Side-chain replacements in an antibody Fv designed against a Nannocystis S1-domain protein

The target, an S1 RNA-binding domain-containing protein from Nannocystis (possibly one domain of it): MSEDTSLSVARADLIGERVLARVTRVEHYGLYLRHEDIAILVLIPDVSLEPIDLRARYRVGDEVEVRIVRYVAEHGLFKGSLVA

The starting antibody Fv: VH: EVQLQQSGPELVQPGASVKISCKTSGYTFTRYAMHWVKQSHGKSLEWIGGIIVKNGKTSYKQSFKDKATLTVDKSSSTAYMELNSLTSEDSAVYYCATHDFDYWGQGTLVTVSA VL: DILLTQSPAILSVSPGERVSFSCRASQSVYKGLHWFQQRINGSPRLLIEYAFLHGSGIPSRFSGSGSGTDFTLTINSVESEDIADYYCQQRQYKPFTFGSGTKLEIK

In silico complex, binder last:
């Protein structure tokens, strides 16, 4: 029961889907996003294939469309992509 | 399942050129970049360069700018690397690797004869 | 170019022991440091990306830590299948560079 909350069947069905998510944190290496109760990390190569300064382009609260790629259980988050 | 299948080993003479292929399957080839990496015998890995498949834009390590040429064929989902003016220092295993380096080809051995 | 210095060149441990691999960058790469495993006759396999994030299908016994210039890969209980060469890579700045590797041996 509790061990399925971060990897529930309902959450696993998001893999491959595009969702609308809000930026919660901007790091040099990636964007942290939230969609409902899931945390998503989009690493900088998955934000743009071209060079980009994330802190110049994104602010907390921005909404972005992100494709859910896979779940990373060790960190309780999904990996996402803006280029996929 | 993502797969990167590289062309077979090459035995070539100094001064020749070789073109290595990397055929991809299991993902949308045009959405990503492709990287190429050199591994000399028993030694570390060296990034050669990368190509953005959608627009063909390339980026090279400076030492490879006049050695390697990266291209793609979108219709066959295949990436290519051509190495020119081969010398014995070019003998190595060459890998293609996906956008975030999470999938690699099996490697292509290039041996430049003395 | 950013030099990545891996130490030691060889680690020799017994099964079940904890082992740590060190990678030092010549300048800050923030969290842009990644770890690969390469078994004999194999292609590199991504273990850890961005210092901490597990790659696809990577066992939980592997972990990564660090930021800036000092990075560590840890195997908390070494298994015989972990015999391999281990490389760090930075992708913060082009050209991307790799460390010279650490060979893991099992006694």
């Amino acid at each position: 029961m509790s061990e399925d909350t971060s990897l529930s069947v309902a959450r696993a069905d998001l893999i491959g889907e595009r969702v609308l998510a809000r930026v919660t944190r901007v790091e040099h290496y990636g964007l942290y996003l939230r969609h409902e109760d899931i945390a998503i990390l989009v690493l900088i190569p998955d934000v743009s294939l071209e060079p980009i300064d994330l802190r110049a382009r994104y602010r907390v609260g921005d909404e972005v469309e992100v494709r859910i790629v896979r779940y990373v259980a060790e960190h309780g988050l999904f990996k996402g992509s803006l280029v996929a | 399942e993502v797969q990167l299948q590289q062309s077979g080993p090459e035995l070539v003479q100094p001064g020749a050129s070789v073109k290595i292929s990397c055929k991809t399957s299991g993902y949308t080839f045009t959405r990503y970049a492709m990287h190429w990496v050199k591994q000399s015998h028993g030694k570390s890995l060296e990034w050669i360069g990368g190509i953005i498949v959608k627009n063909g834009k390339t980026s090279y390590k400076q030492s490879f700018k006049d050695k390697a040429t990266l291209t793609v064929d979108k219709s066959s989902s295949t990436a290519y690397m051509e190495l020119n003016s081969l010398t014995s220092e070019d003998s190595a295993v060459y890998y293609c690797a996906t956008h975030d380096f999470d999938y690699w080809g099996q490697g292509t051995l290039v041996t430049v004869s003395a | 170019d950013i030099l990545l210095t891996q130490s030691p060149a060889i680690l020799s441990v017994s099964p079940g022991e904890r082992v740590s691999f060190s990678c030092r960058a010549s300048q800050s790469v923030y969290k842009g440091l990644h770890w690969f495993q390469q078994r004999i006759n194999g292609s590199p396999r991504l273990l850890i990306e961005y210092a901490f994030l597990h790659g696809s299908g990577i066992p939980s016994r592997f972990s990564g830590s660090g930021s800036g210039t000092d990075f560590t890969l840890t195997i908390n209980s070494v298994e015989s299948e972990d015999i391999a060469d281990y490389y760090c890579q930075q992708r913060q700045y082009k050209p991307f560079t790799f460390g010279s590797g650490t060979k893991l041996e099992i006694k």

Antibody residues carry H: or L: for the heavy or light chain, and target residues have no prefix. Numbering is sequential along each chain and follows no antibody scheme. All structures and outcomes here were computed, with predicted complexes judged at their interfaces, and none was measured.

The site centred on a largely nonpolar stretch, Leu43, Ile44 and Pro45, with Tyr29, Leu49 and Val72 alongside. Charged residues, including Asp46, Glu50, Arg67, Arg70 and Lys79, lay around it. In the starting model CDR-L2 covered much of this surface, CDR-L1 met His28 and Tyr29, and the heavy chain reached Pro45, Leu49, Glu50 and Ala84. Each candidate was built on the current lead, initially the starting design, and its replacements were kept only if it was predicted to be better.

1. Aspartate in place of L:Tyr50, in CDR-L2, was expected to lower affinity sharply. The tyrosine had lain against Tyr29, Leu43, Ile44 and Pro45, whereas the variant could not be placed on the target with confidence. A short, charged side chain would cover little of that patch, and burying a carboxylate there would probably be costly.

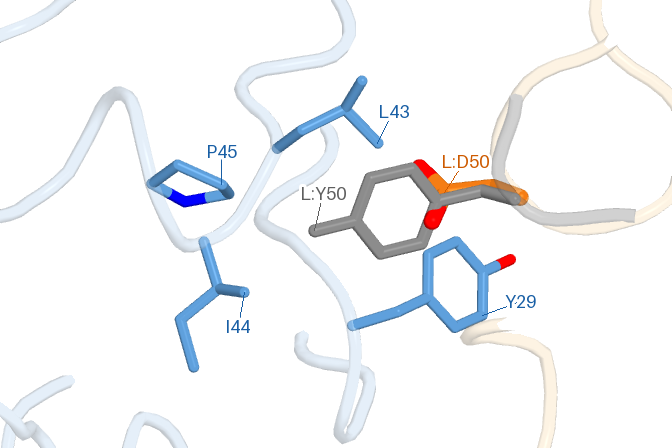
Aspartate (new side chain, orange) in place of L:Tyr50 (old side chain, gray), overlaid on the earlier pose beside target residues Tyr29, Leu43, Ile44 and Pro45 (blue). These views use one predicted model apiece and draw its polar contacts as dashes; a bond that most other predictions lack is treated as absent in the text.

2. The binder bearing leucine in place of L:Phe52, also in CDR-L2, was predicted to engage the target far less tightly than the current lead. The phenylalanine had rested on His75 and hydrogen-bonded to it through its own backbone. No reliable pose emerged with leucine, which suggested that being hydrophobic was not enough and that the shape of the ring mattered.

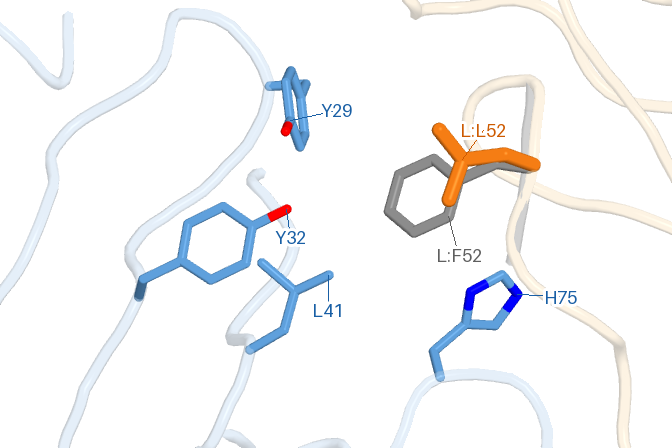
Leucine in place of L:Phe52, overlaid on the earlier pose, with Tyr29, Tyr32, Leu41 and His75.

3. With methionine in place of H:Ala33, in CDR-H1, the complex was predicted to form about as readily. Both side chains only grazed Leu49, so the extra length added no real packing. Meanwhile H:His99 exchanged its hydrogen bond to the Pro45 backbone for one to Asp46. The alanine stayed.

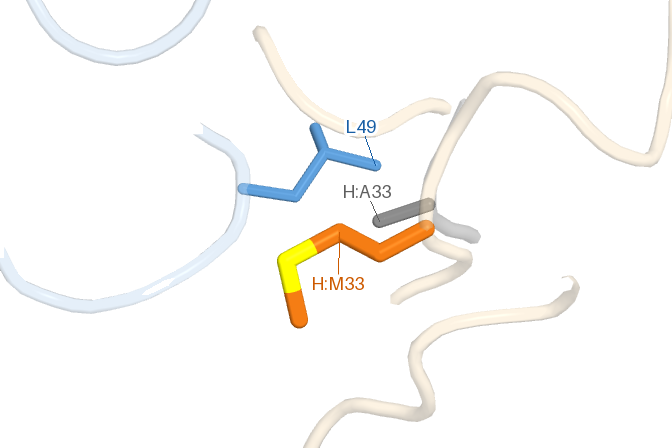
Methionine in place of H:Ala33, with Leu49.

4. In the models, the variant with methionine in place of H:His99, in CDR-H3, bound far less favorably than the current lead. The histidine had both hydrogen-bonded to the Pro45 backbone and packed against Pro45 and Leu49. The variant's position was too uncertain to read contacts from, but a methionine side chain could not have supplied that hydrogen bond.

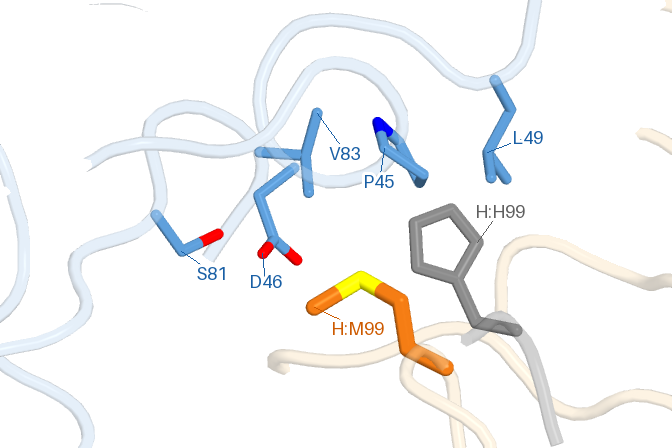
Methionine in place of H:His99, with Pro45, Asp46, Leu49 and Val83.

5. Proline in place of L:His54, in CDR-L2, was expected to raise affinity greatly. It preserved the backbone hydrogen bond to Arg70 and the contact with Glu74, and added packing on Val72. Elsewhere H:Tyr32 settled against Val83 and H:Ile52 against Glu50, while L:Leu53 left Val72's neighbour His75. The proline ring plausibly suited the nonpolar valine and may also have stiffened the loop in a useful shape. This candidate became the current lead.

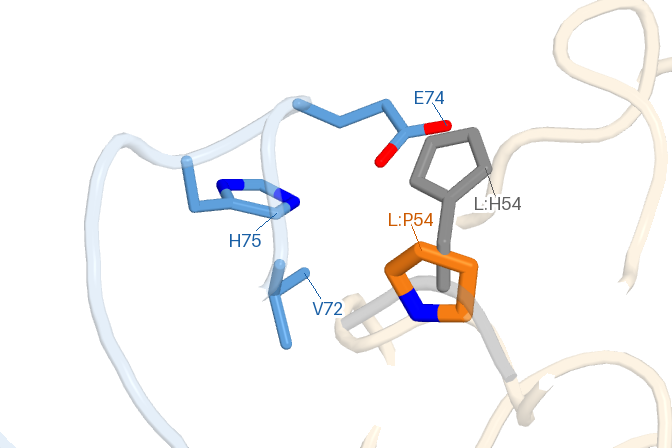
Proline in place of L:His54, with Val72, Glu74 and His75.

6. The binder bearing aspartate in place of H:Gly56, in CDR-H2, was predicted to hold the target about as tightly as the current lead. Neither residue made a lasting contact with the target, so the new charge apparently had nothing to act on. The glycine was retained.

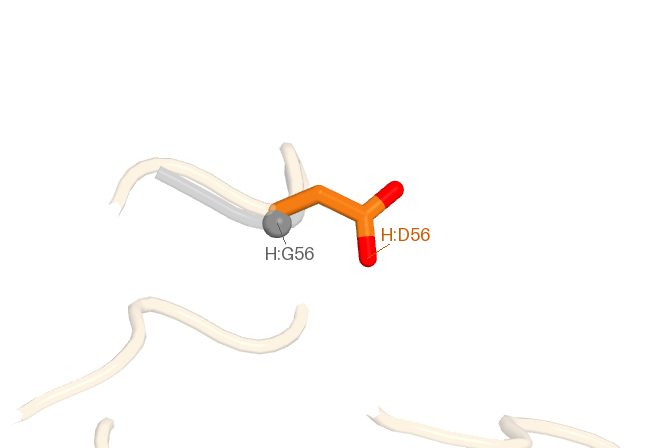
Aspartate in place of H:Gly56, with no target residue near enough to draw.

7. With tyrosine in place of L:Phe52, the complex was predicted to form much less readily. In the current lead the phenylalanine sat among Tyr29, Leu41 and His75, and adding a single hydroxyl left the model without a dependable binding arrangement. Together with the leucine result, this pointed to a close-fitting pocket that suited a flat ring with no polar tip.

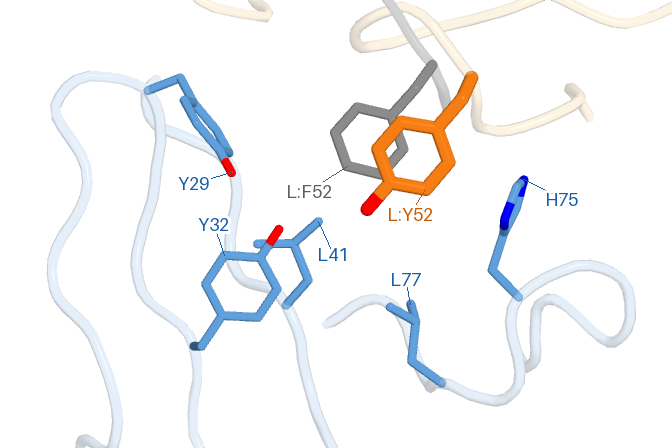
Tyrosine in place of L:Phe52, with Tyr29, Tyr32, Leu41, His75 and Leu77.

8. The variant with asparagine in place of H:His99 was modelled as binding less favorably than the current lead. Asparagine kept the hydrogen bond to the Pro45 backbone but lost the packing on Pro45 and Leu49. The setback was milder than with methionine, so the position seemed to need both a hydrogen-bond donor and some bulk, which histidine provided together.

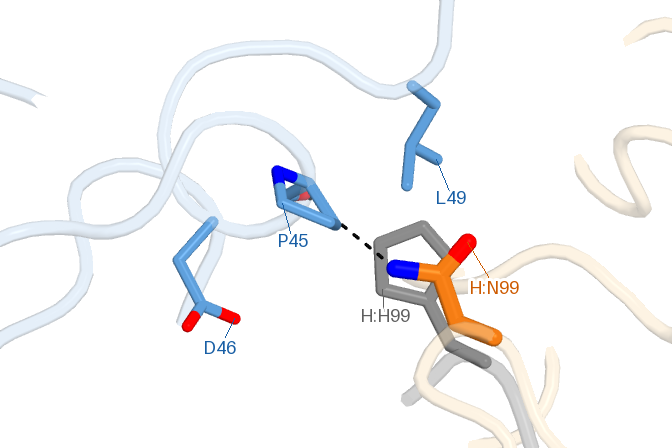
Asparagine in place of H:His99, with Pro45, Asp46 and Leu49.

9. Methionine in place of L:Tyr50 was expected to leave affinity essentially intact. It still packed on Leu43 and Pro45, though no longer on Tyr29 or Ile44, and L:Leu53 regained its contact with His75. Set beside the aspartate result, this implied that the patch needed nonpolar bulk more than an aromatic ring. The tyrosine remained.

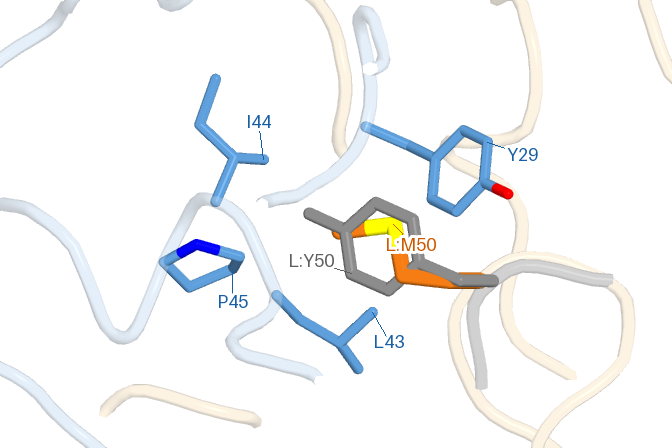
Methionine in place of L:Tyr50, with Tyr29, Leu43, Ile44 and Pro45.

10. The binder bearing glutamate in place of L:Gln92, in CDR-L3, was predicted to engage the target more tightly than the current lead. The glutamine had made no persistent contact, whereas the glutamate hydrogen-bonded to His28 and packed against it. The two are nearly the same size, so the likely advantage was that a carboxylate accepts a hydrogen bond from histidine more strongly than an amide does. This became the current lead.

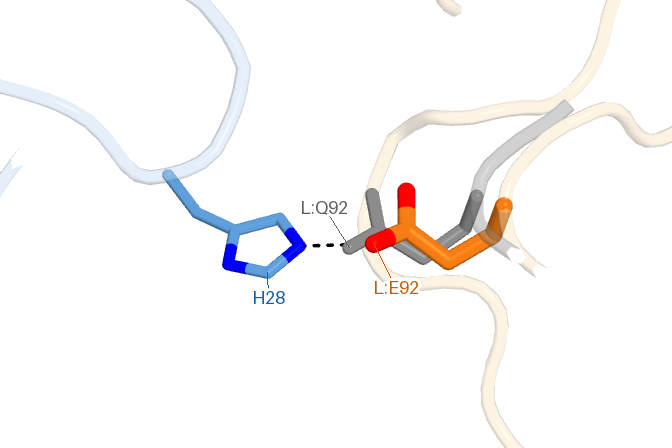
Glutamate in place of L:Gln92, with His28.

11. With valine in place of L:Leu53, in CDR-L2, the complex was predicted to form about as readily. Leucine had touched Leu41, Leu43 and Val72, while valine touched Leu43 and Lys79. The shorter side chain apparently found enough alternative surface to compensate, but it was not adopted.

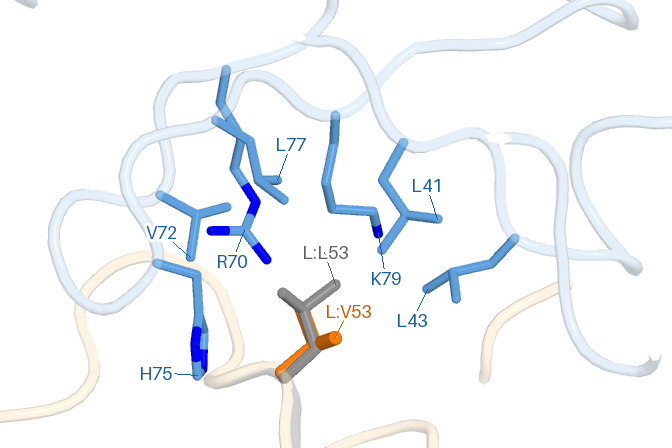
Valine in place of L:Leu53, with Leu41, Leu43, Val72 and Lys79.

12. The variant with isoleucine in place of L:Leu53 bound about as favorably as the current lead in the calculations. Of leucine's partners it kept only Leu41. The thinner packing did not show in the outcome, suggesting that this position tolerated aliphatic side chains of several shapes. Leucine again stayed.

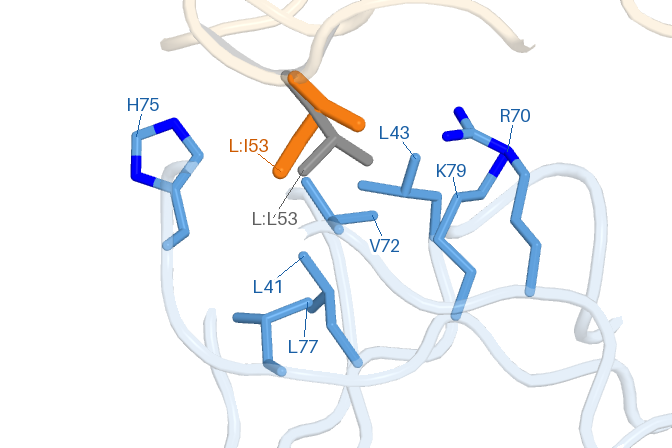
Isoleucine in place of L:Leu53, with Leu41, Leu43 and Val72.

13. Aspartate in place of L:Ser56, in CDR-L2, was expected to leave affinity much as it was. Like the serine, it lay against Arg70, but no salt bridge appeared. An opposite charge nearby was seemingly not enough without the geometry to pair, and the serine was kept.

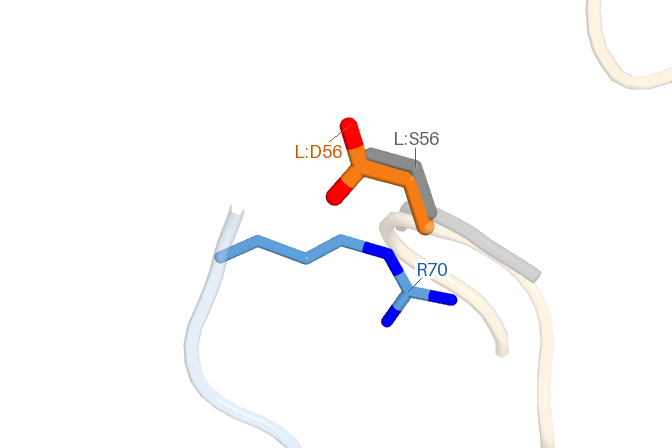
Aspartate in place of L:Ser56, with Arg70.

14. The binder bearing phenylalanine in place of L:Tyr30, in CDR-L1, was predicted to bind about as tightly as the current lead. Either ring packed on His28, so the hydroxyl appeared to contribute little. The lead was unchanged.

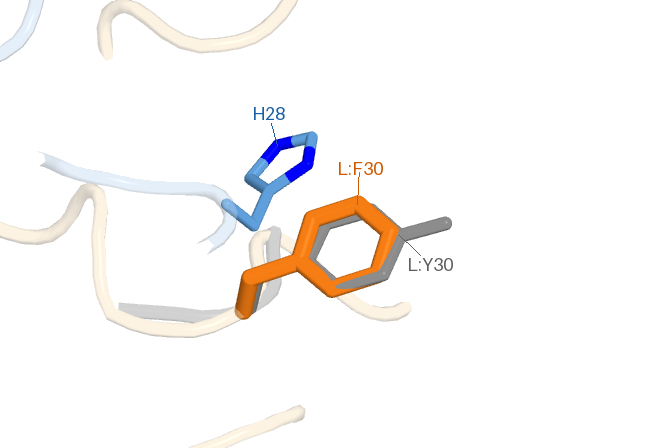
Phenylalanine in place of L:Tyr30, with His28.

15. With glycine in place of H:Ile52, leucine in place of L:Gly55 and aspartate in place of L:Ser56, the complex was predicted to form far less readily. The glycine gave up the CDR-H2 packing on Leu49, and H:Lys57 lost its salt bridge to Glu50. In CDR-L2 the leucine merely brushed Arg70, as glycine had, and the aspartate lay against it like the serine. H:Arg31 shifted from Arg67 and Ala84 to a hydrogen bond with the Val83 backbone, and H:Tyr32 picked up Leu49. Since the aspartate alone had been neutral, the lost isoleucine packing or a loop strained by removing L:Gly55 were plausible causes, but they could not be separated. None of these replacements was kept.

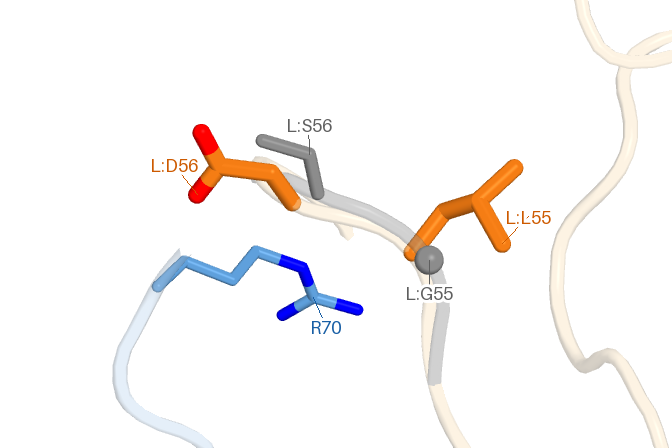
Leucine in place of L:Gly55 and aspartate in place of L:Ser56, with Arg70.

16. The variant with serine in place of H:Arg31, asparagine in place of H:Asp100 and tyrosine in place of L:Phe96 was modelled as binding more favorably than the current lead. In CDR-H1 the serine kept the contact with Ala84 while removing a positive charge near Arg67, which now hydrogen-bonded to H:Tyr32. In CDR-H3 the aspartate had sat near the equally negative Asp46, and the asparagine hydrogen-bonded to it instead. Neither residue at L:96, in CDR-L3, steadily touched the target. Relief of charge repulsion was a reasonable explanation, although no single replacement could be credited. The whole set passed into the current lead.

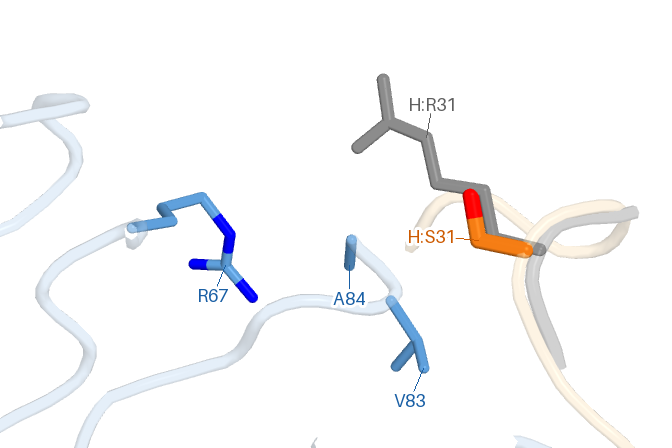
Serine in place of H:Arg31, with Arg67, Val83 and Ala84.

17. Aspartate in place of H:Gly56, now on the updated lead, was expected to leave affinity about the same. As before, neither residue maintained contact with the target, and the glycine stayed.

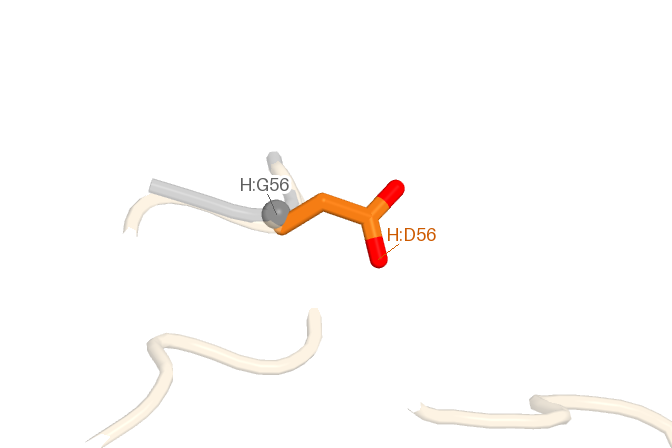
Aspartate in place of H:Gly56, with no target residue within drawing range.

The best design overall was candidate 16, which carried L:Pro54, L:Glu92, H:Ser31, H:Asn100 and L:Tyr96. It had a confidently modelled interface and was predicted to bind far better than the starting Fv.

Its sequence: VH: EVQLQQSGPELVQPGASVKISCKTSGYTFTSYAMHWVKQSHGKSLEWIGGIIVKNGKTSYKQSFKDKATLTVDKSSSTAYMELNSLTSEDSAVYYCATHNFDYWGQGTLVTVSA VL: DILLTQSPAILSVSPGERVSFSCRASQSVYKGLHWFQQRINGSPRLLIEYAFLPGSGIPSRFSGSGSGTDFTLTINSVESEDIADYYCQQREYKPYTFGSGTKLEIK

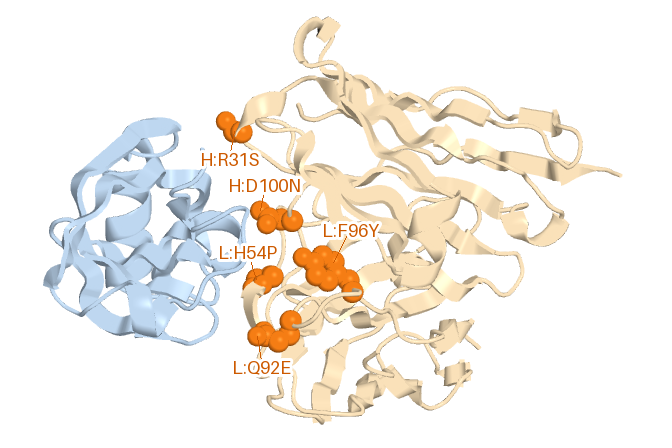
The final complex, with the target pale blue, the binder pale orange and side chains that differ from the start as orange spheres.

For this target, the predictions favored an interface carried by CDR-L2 and H:His99. They called for a large, mostly nonpolar side chain at L:50 over Leu43 and Pro45, phenylalanine at L:52 against Tyr29 and His75, and proline at L:54 beside Val72. Leucine, valine and isoleucine all served at L:53. At H:99 they preferred histidine, which could hydrogen-bond to the Pro45 backbone while packing on Pro45 and Leu49.

Around that core, they favored glutamate at L:92 for His28, which either aromatic ring tested at L:30 could also cover. On evidence from combined replacements only, they supported neutral polar residues at H:31 and H:100, facing Arg67 and Asp46, and keeping H:Ile52 and L:Gly55. They argued against aspartate on the nonpolar patch, leucine or tyrosine at L:52, giving up either role of H:His99 and, more tentatively, placing like charges opposite one another. Added bulk or charge that made no new interaction brought no predicted gain.